Scientist: The target is bacterial ferrous iron transport protein A: MTQPEITLDQIRSGRTVRVVRIAGGWGIQQRLNQLGIHPADRIEVLRNGILGGPVLIRTHGIDMALGRGMARHVAVTADASKSGKPEADV

The starting antibody Fv, numbered sequentially along each chain, is: VH: EVKLQESGPSLVKPSQTLSLTCSVTGDTSIVEILSWIRQFPGNRLEYMGFVKKSGRTYYNPSLKSRISITRDTSKNQYYLDLNSVTTEDTAVYYCANGSLNYWGQGTTVTVSS VL: DIELTQSPATLSVTPGNSVSISCRASQSLFQPGVVSPLFWYQQKSHESPRLLIKYVYILDSGIPSRFSGSGSGTDFTLSINSVETEDLAVYFCQQSRQYPYTFGGGTKLEIK

Modelled complex:
């Protein structure tokens, strides 16, 4: 993998990305795991406002409003299209 | 853009099974989870349950084992069966996506002798 | 189940004035790292519910800015600044903190 890694809080609205890794200590990793966010998951960013605020995402058919502090711990890689989103049972 | 539309009988006799269909058209990828909600006379809304495209379900315990939610992925249709109905099941029935931001128009079902 | 209690049951308002609708949850909707999953819907006569506000304060697309939401924990508020005649409706709060999802009993907004 040669594409640069960026974090979920930096992804513009309407983009779909793939989780590369979860950064942070055990507590952060456990919280993100409890929210159903794991390496290799596809995440659609529904809304990411320029002025900050939570990042609205969709993964596995579930929407959530993820705080930006938490989103900074989710390293992602670009996914060129929304087409082909996996239909996964969560 | 996605459209959800409920269909089925408007009148059901007590003790029978209420059977409804939700047809999904447009961008069907938006509906990973299909929910059923009903609204009683007097406006009270009740979340009934969901089915995922995988077939996995959740049912509100208030409906106990009377409810079954299924789907036919080839037709993009989702089904609600509610067994042993009484007049207390008279309501407007809605289907909606998992996040409840796309709703059908609703179908009125009256349970009466 | 998480019970949502709305107050008042009915509001009567002159166009141009502002109103607030309260929603109280029987259990906290707080989760670390996410915004509370508390939603507001508008339902006009003979229509299905229309989503107004997501996650306490985030307006759904196309919703006028006169609508706003606030709150945390167990106490949440929908505010309508400068009510217009088209705002005649019943308003519901809804929680997705846990299944079953539940709705408030509704608040009927009447226009004087």
């Amino acid at each position: 993998m040669t594409q640069p890694e960026i974090t979920l809080d930096q992804i513009r609205s309407g983009r779909t990305v793939r989780v590369v890794r979860i950064a942070g200590g055990w507590g952060i990793q456990q919280r993100l795991n409890q929210l159903g966010i794991h390496p290799a998951d596809r995440i659609e960013v529904l809304r990411n406002g320029i002025l900050g605020g939570p990042v609205l995402i969709r993964t596995h058919g579930i929407d959530m409003a993820l705080g930006r502090g938490m989103a900074r711990h989710v390293a992602v890689t670009a996914d060129a299209s929304k087409s082909g989103k996996p239909e996964a049972d969560v | 853009e996605v459209k959800l539309q409920e269909s089925g009988p408007s009148l059901v006799k007590p003790s029978q099974t209420l059977s409804l269909t939700c047809s999904v058209t447009g961008d069907t990828s938006i509906v990973e989870i299909l929910s059923w909600i009903r609204q009683f006379p007097g406006n009270r809304l009740e979340y009934m349950g969901f089915v995922k495209k995988s077939g996995r379900t959740y049912y509100n315990p208030s409906l106990k084992s009377r409810i079954s939610i299924t789907r036919d992925t080839s037709k993009n249709q989702y089904y609600l069966d509610l067994n042993s109905v009484t007049t207390e099941d008279t309501a407007v029935y809605y289907c909606a996506n998992g996040s409840l931001n796309y709703w059908g128009q609703g179908t009125t079902v009256t349970v009466s002798s | 189940d998480i019970e949502l209690t709305q107050s008042p049951a009915t509001l009567s308002v002159t166009p141009g004035n502002s109103v607030s609708i309260s929603c109280r949850a029987s259990q906290s909707l707080f989760q670390p790292g996410v915004v509370s999953p508390l939603f507001w819907y508008q339902q006009k006569s003979h229509e299905s519910p229309r989503l107004l506000i997501k996650y306490v304060y985030i307006l759904d697309s196309g919703i006028p800015s006169r609508f706003s939401g606030s709150g945390s924990g167990t106490d949440f508020t929908l505010s309508i600044n400068s009510v217009e005649t088209e705002d005649l409706a019943v308003y519901f709060c809804q929680q997705s903190r846990q299944y079953p999802y539940t709705f408030g009993g509704g608040t009927k907004l009447e226009i004087k």

Colleague: The structures and binding effects may be plausible, but all are computed rather than measured.

Scientist: VL Y55 packs against target L56, M64 and A65 and hydrogen-bonds to the backbone of D63 and M64. Is the Y55->L variant predicted to bind more strongly?

Colleague: No, more weakly, so the starting design remains the parent sequence. No reliable pose emerges; leucine probably cannot cover this largely nonpolar patch as a ring does.

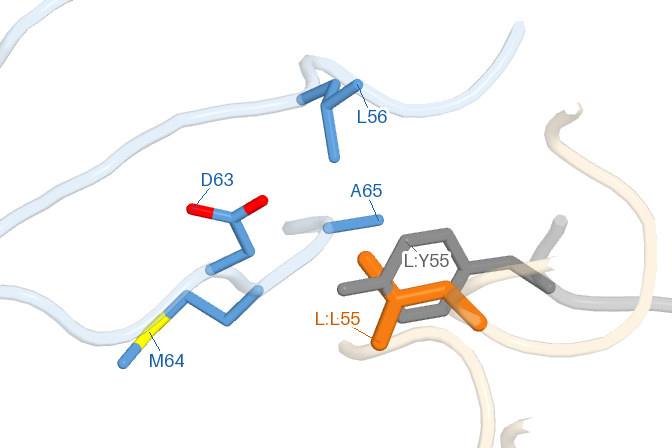
VL Y55->L beside target L56, D63, M64 and A65, with the old side chain gray, the new orange and the target blue. Dashes in these pictures mark polar contacts in a single prediction; the description keeps to bonds found in a majority of the models.

Scientist: VH R56 forms a salt bridge with target D89, and VH S99 hydrogen-bonds to target D63. Do R56->A and S99->H make the modelled binder stickier?

Colleague: No, less sticky, with an uncertain pose. Either the lost charge or histidine's bulk could be responsible.

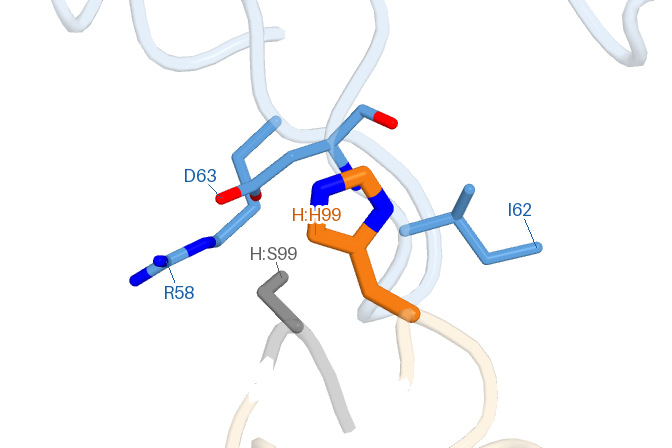
VH S99->H near target R58, I62 and D63.

Scientist: VL L59 grazes target R47, and VL Y99 makes no lasting contact. Briefly: L59->R with Y99->Q, and predicted binding?

Colleague: It improves, and both edits enter the parent sequence. R59 still only grazes R47 and Q99 has no steady partner, so contacts don't explain the gain.

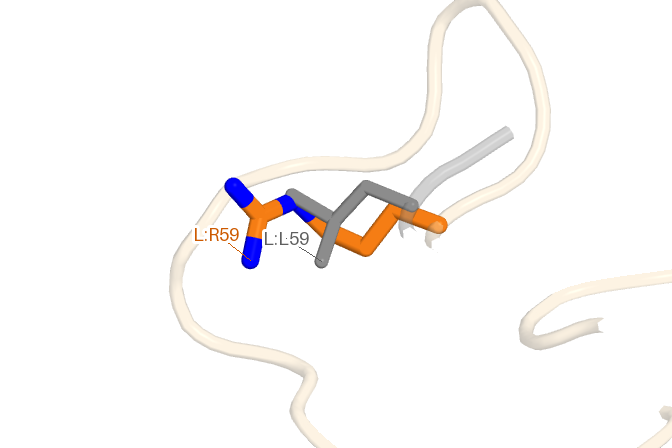
VL L59->R, with no target residue close enough to draw.

Scientist: VL G33 shares a backbone hydrogen bond with target G67. Would G33->K leave predicted binding unaffected?

Colleague: No, it drops sharply, and the binder cannot be placed reliably. This close approach may need glycine's small size or backbone flexibility.

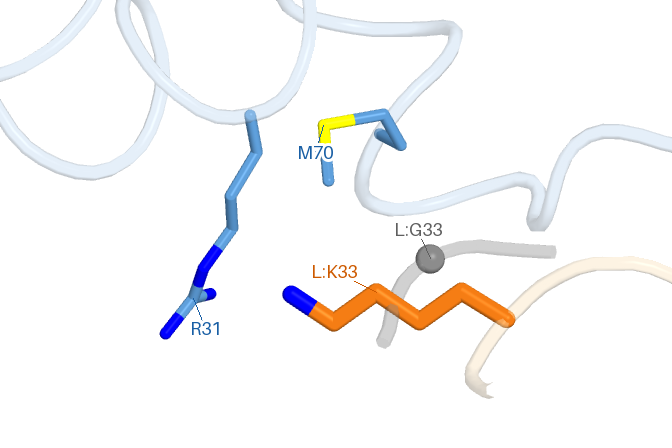
VL G33->K near target R31 and M70.

Scientist: VH I33 rests on target I62. VL V35 packs against target P54 and A65, bonding backbone to backbone with A65. Is the variant with VH I33->L and VL V35->I computed to be stronger or weaker?

Colleague: Weaker. I35 keeps valine's contacts, but L33 merely brushes target G61. Despite new contacts with target D89 and P54, VH S99 stops packing on target D63 and VL Y55 loses its bond to target M64. The altered shapes may shift the fit.

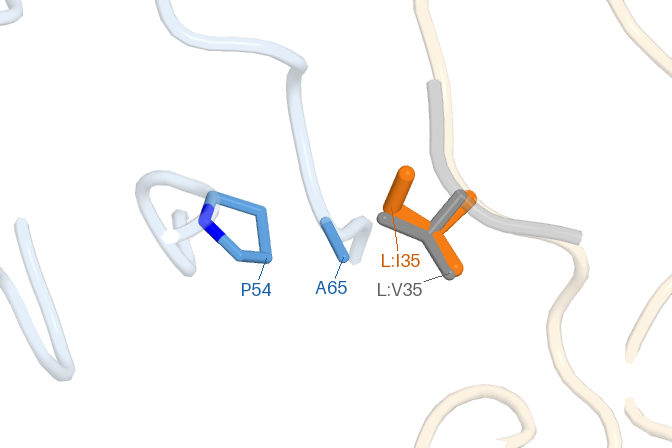
VL V35->I beside target P54 and A65.

Scientist: Take VL G33->W, at the target G67 contact, with VL Y55->M, over target L56, M64 and A65. Better or worse predicted binding?

Colleague: Far worse, without a dependable pose. Crowding at 33 and losing the ring at 55 could both contribute.

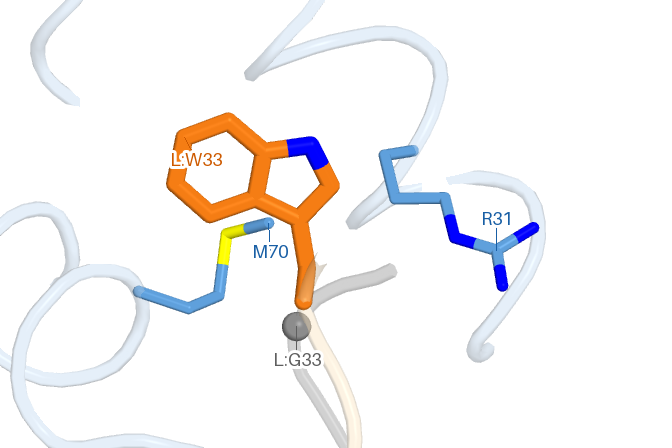
VL G33->W near target R31 and M70.

Scientist: VH S99 now bonds to both side chain and backbone of target D63, and VL I58 packs against target L56. Is the S99->N, I58->S variant expected to be stronger?

Colleague: No, much weaker, and its pose is unresolved. Asparagine may not fit where serine does, while serine at 58 offers little nonpolar surface.

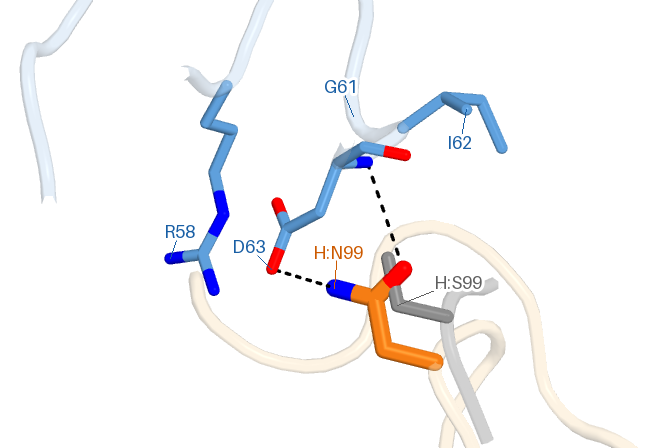
VH S99->N near target R58, G61, I62 and D63.

Scientist: Do VH S99->K, facing target D63, and VL Y55->V, on the target L56 patch, make the modelled binder stickier?

Colleague: No, far less sticky, with no trustworthy pose. Lysine could pair with aspartate in principle, but any benefit seems outweighed by its length or the missing ring.

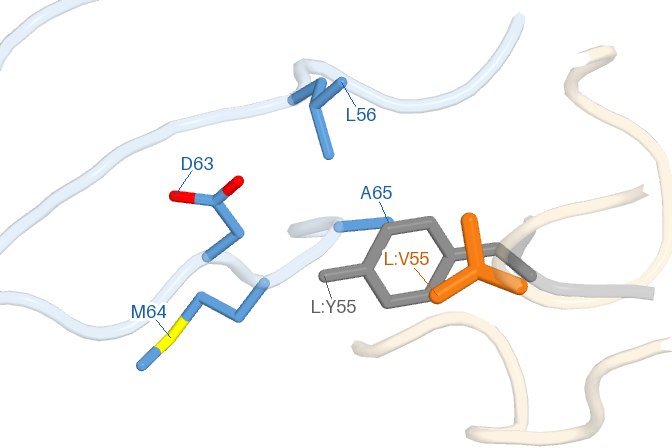
VL Y55->V beside target L56, D63, M64 and A65.

Scientist: VH I30 brushes target R58, and VL Q31 brushes target L35. Briefly: I30->V with Q31->A, and predicted binding?

Colleague: It is impaired. V30 still skims R58, and A31 skims target R31 instead. Such faint contacts don't account for the loss.

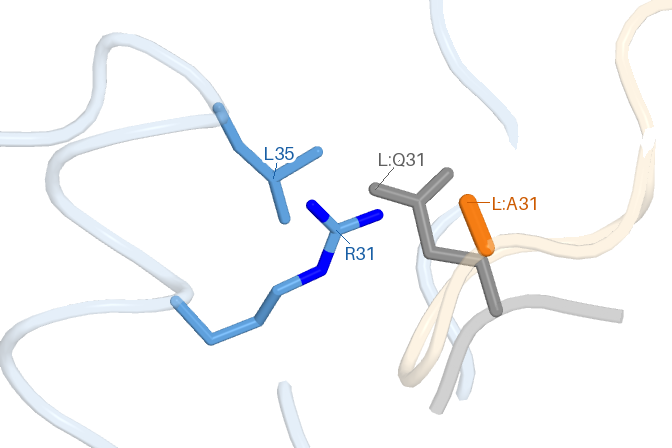
VL Q31->A near target R31 and L35.

Scientist: Would VL G33->Y alone, where the backbone meets target G67, leave computed binding unaffected?

Colleague: No, it falls steeply, leaving no reliable pose. An aromatic side chain fares as badly as lysine, suggesting the problem goes beyond charge.

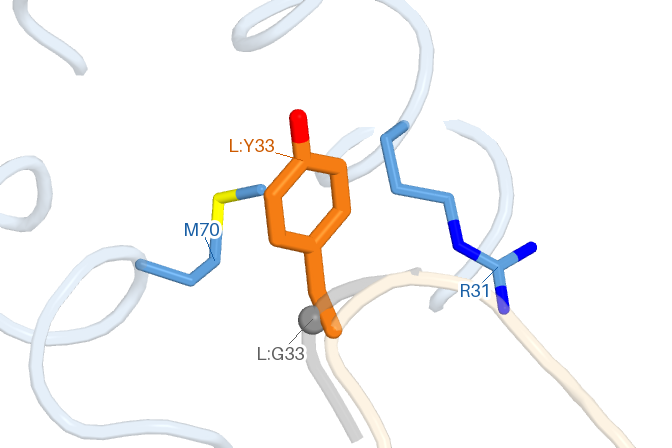
VL G33->Y near target R31 and M70.

Scientist: VL Y57 packs against target P54. With Y57->H, plus VL G33->N at the target G67 contact, is predicted binding stronger or weaker?

Colleague: Much weaker, and the pose is uncertain. Even asparagine may be too large at 33, though histidine could also cover the proline less well.

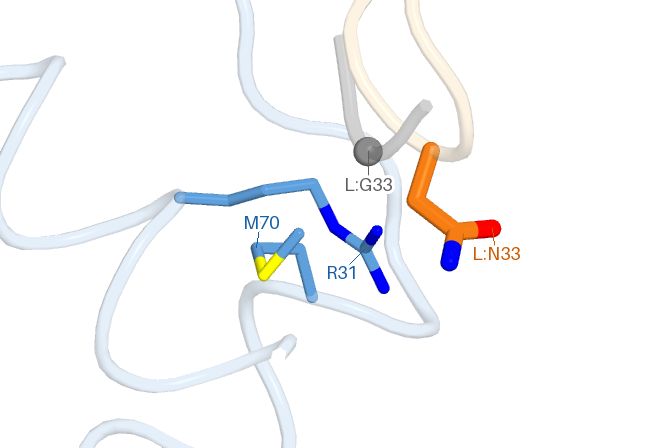
VL G33->N near target R31 and M70.

Scientist: VH K52 currently has no steady contact, and VL I58 sits against target L56. Would the K52->R, I58->L variant be expected to bind better or worse?

Colleague: Better, and both edits join the parent sequence. R52 hydrogen-bonds to the backbone of target H60, L58 keeps the L56 packing, and the backbone of VL R59 bonds to target R47. Arginine's reach may help, but neither edit is isolated.

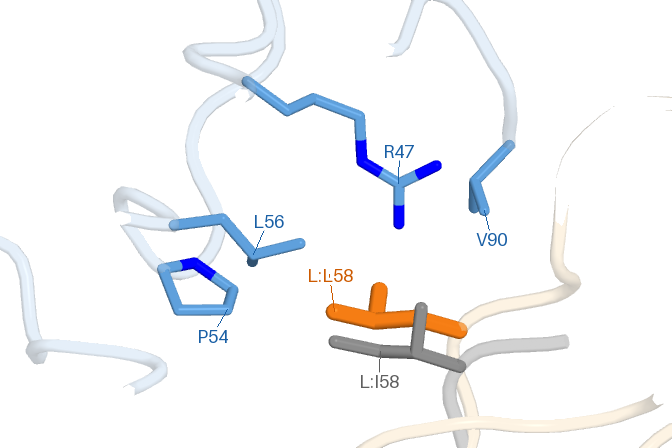
VL I58->L near target R47, P54, L56 and V90.

Scientist: VL Y57 still lies on target P54. Is the Y57->N variant a stronger binder in the predictions?

Colleague: No, far weaker. N57 makes no lasting contact, VL V34 loses target A65, and VL K54 loses target L56. A broad ring against proline probably steadies the neighboring packing too.

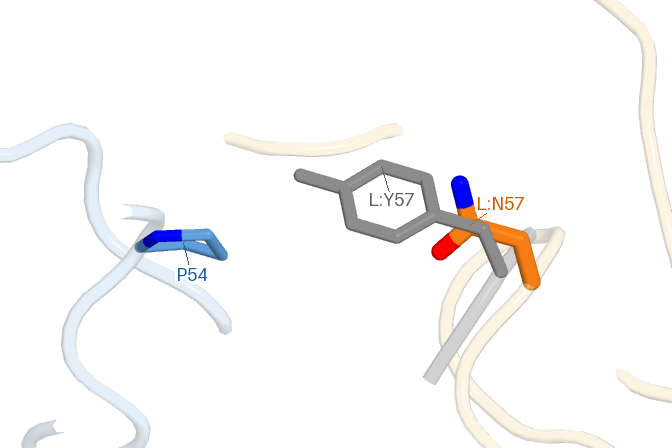
VL Y57->N beside target P54.

Scientist: VL Y55 covers target L56, M64 and A65 and hydrogen-bonds to the target backbone. Does Y55->F make the modelled binder stickier?

Colleague: Yes, stickier, and it is carried forward. F55 keeps that packing and adds target D63. VH N101 gains a bond to D63's side chain as VH S99 loses one; VL V34 reaches target M64, while VL L58 leaves L56. Apparently the ring matters and the hydroxyl is dispensable.

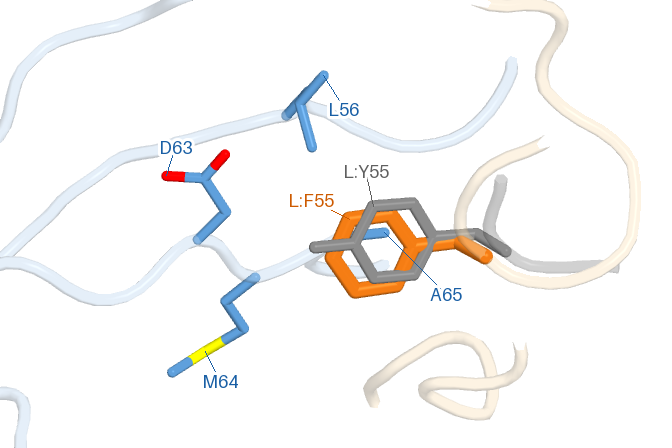
VL Y55->F beside target L56, D63, M64 and A65.

Scientist: VH I30 skims target R58, while VH S99 packs on target D63 and bonds to its backbone. Briefly: I30->R with S99->Y, and predicted binding?

Colleague: It is badly impaired. R30 forms a salt bridge with target E44 but nears the like-charged R58. Y99 bonds to R58 and packs against it, G61, I62 and D63. Yet VH I33 loses target I62, VH N101 loses D63, and VL V34 loses M64. The added bulk may displace better contacts.

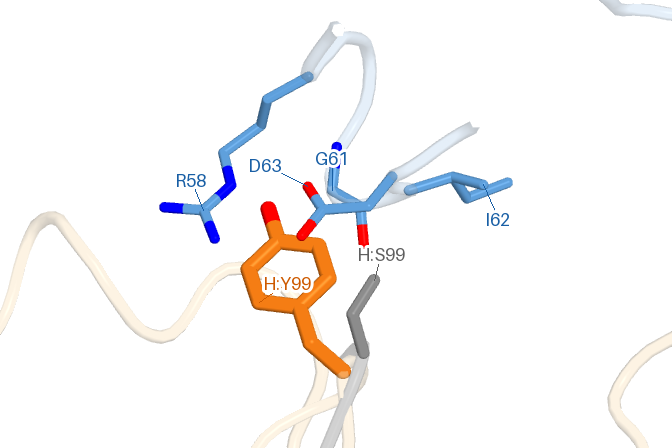
VH S99->Y near target R58, G61, I62 and D63.

Scientist: Would VH S99->L, at target D63, with VL Y101->N, where tyrosine grazes target I62, leave expected binding unaffected?

Colleague: No, it drops greatly. L99 packs on D63 without the hydrogen bond, N101 of VL has no steady contact, and VH E32 nears the like-charged target D89. VH I33, VH N101 and VL V34 lose the same contacts as with tyrosine at 99, hinting again at crowding.

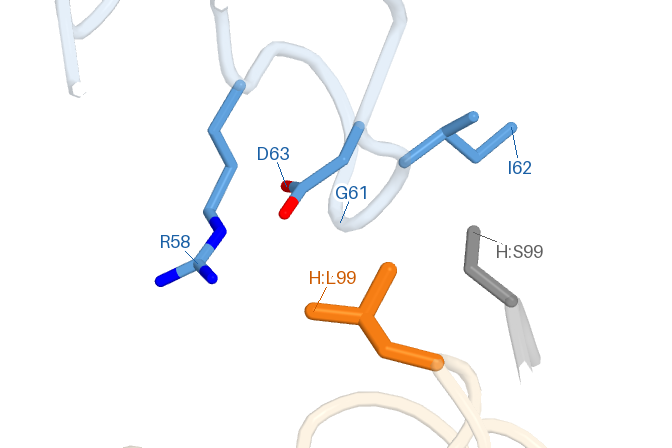
VH S99->L near target R58, G61, I62 and D63.

Scientist: Which design is best overall?

Colleague: The one with VH K52->R and VL Y55->F, I58->L, L59->R and Y99->Q. It has a confidently modelled interface and far better predicted binding than the start: VH: EVKLQESGPSLVKPSQTLSLTCSVTGDTSIVEILSWIRQFPGNRLEYMGFVRKSGRTYYNPSLKSRISITRDTSKNQYYLDLNSVTTEDTAVYYCANGSLNYWGQGTTVTVSS VL: DIELTQSPATLSVTPGNSVSISCRASQSLFQPGVVSPLFWYQQKSHESPRLLIKFVYLRDSGIPSRFSGSGSGTDFTLSINSVETEDLAVYFCQQSRQQPYTFGGGTKLEIK

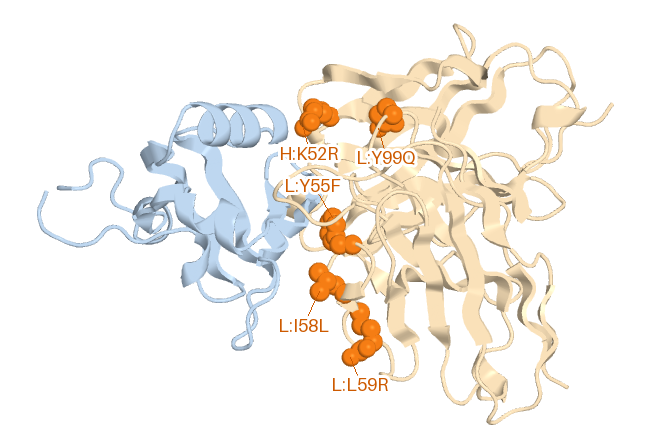
The final complex, with the target pale blue, the binder pale orange and the changed side chains as orange spheres.

Scientist: What does this target want from a binder?

Colleague: The predictions favor a close fit along target residues H60 to G67. On VL, that means glycine at 33 and valine at 35 making backbone bonds, V34 in nonpolar packing, phenylalanine at 55 over target L56, M64 and A65, and tyrosine at 57 against target P54. On VH, they favor I33 against target G61 and I62, R52 reaching the H60 backbone, and small polar S99 and N101 at D63.

They disfavor side chains at VL 33 and losing the ring at VL 55 or 57. Enlarging VH 99 also looks costly, although every such edit comes paired with another.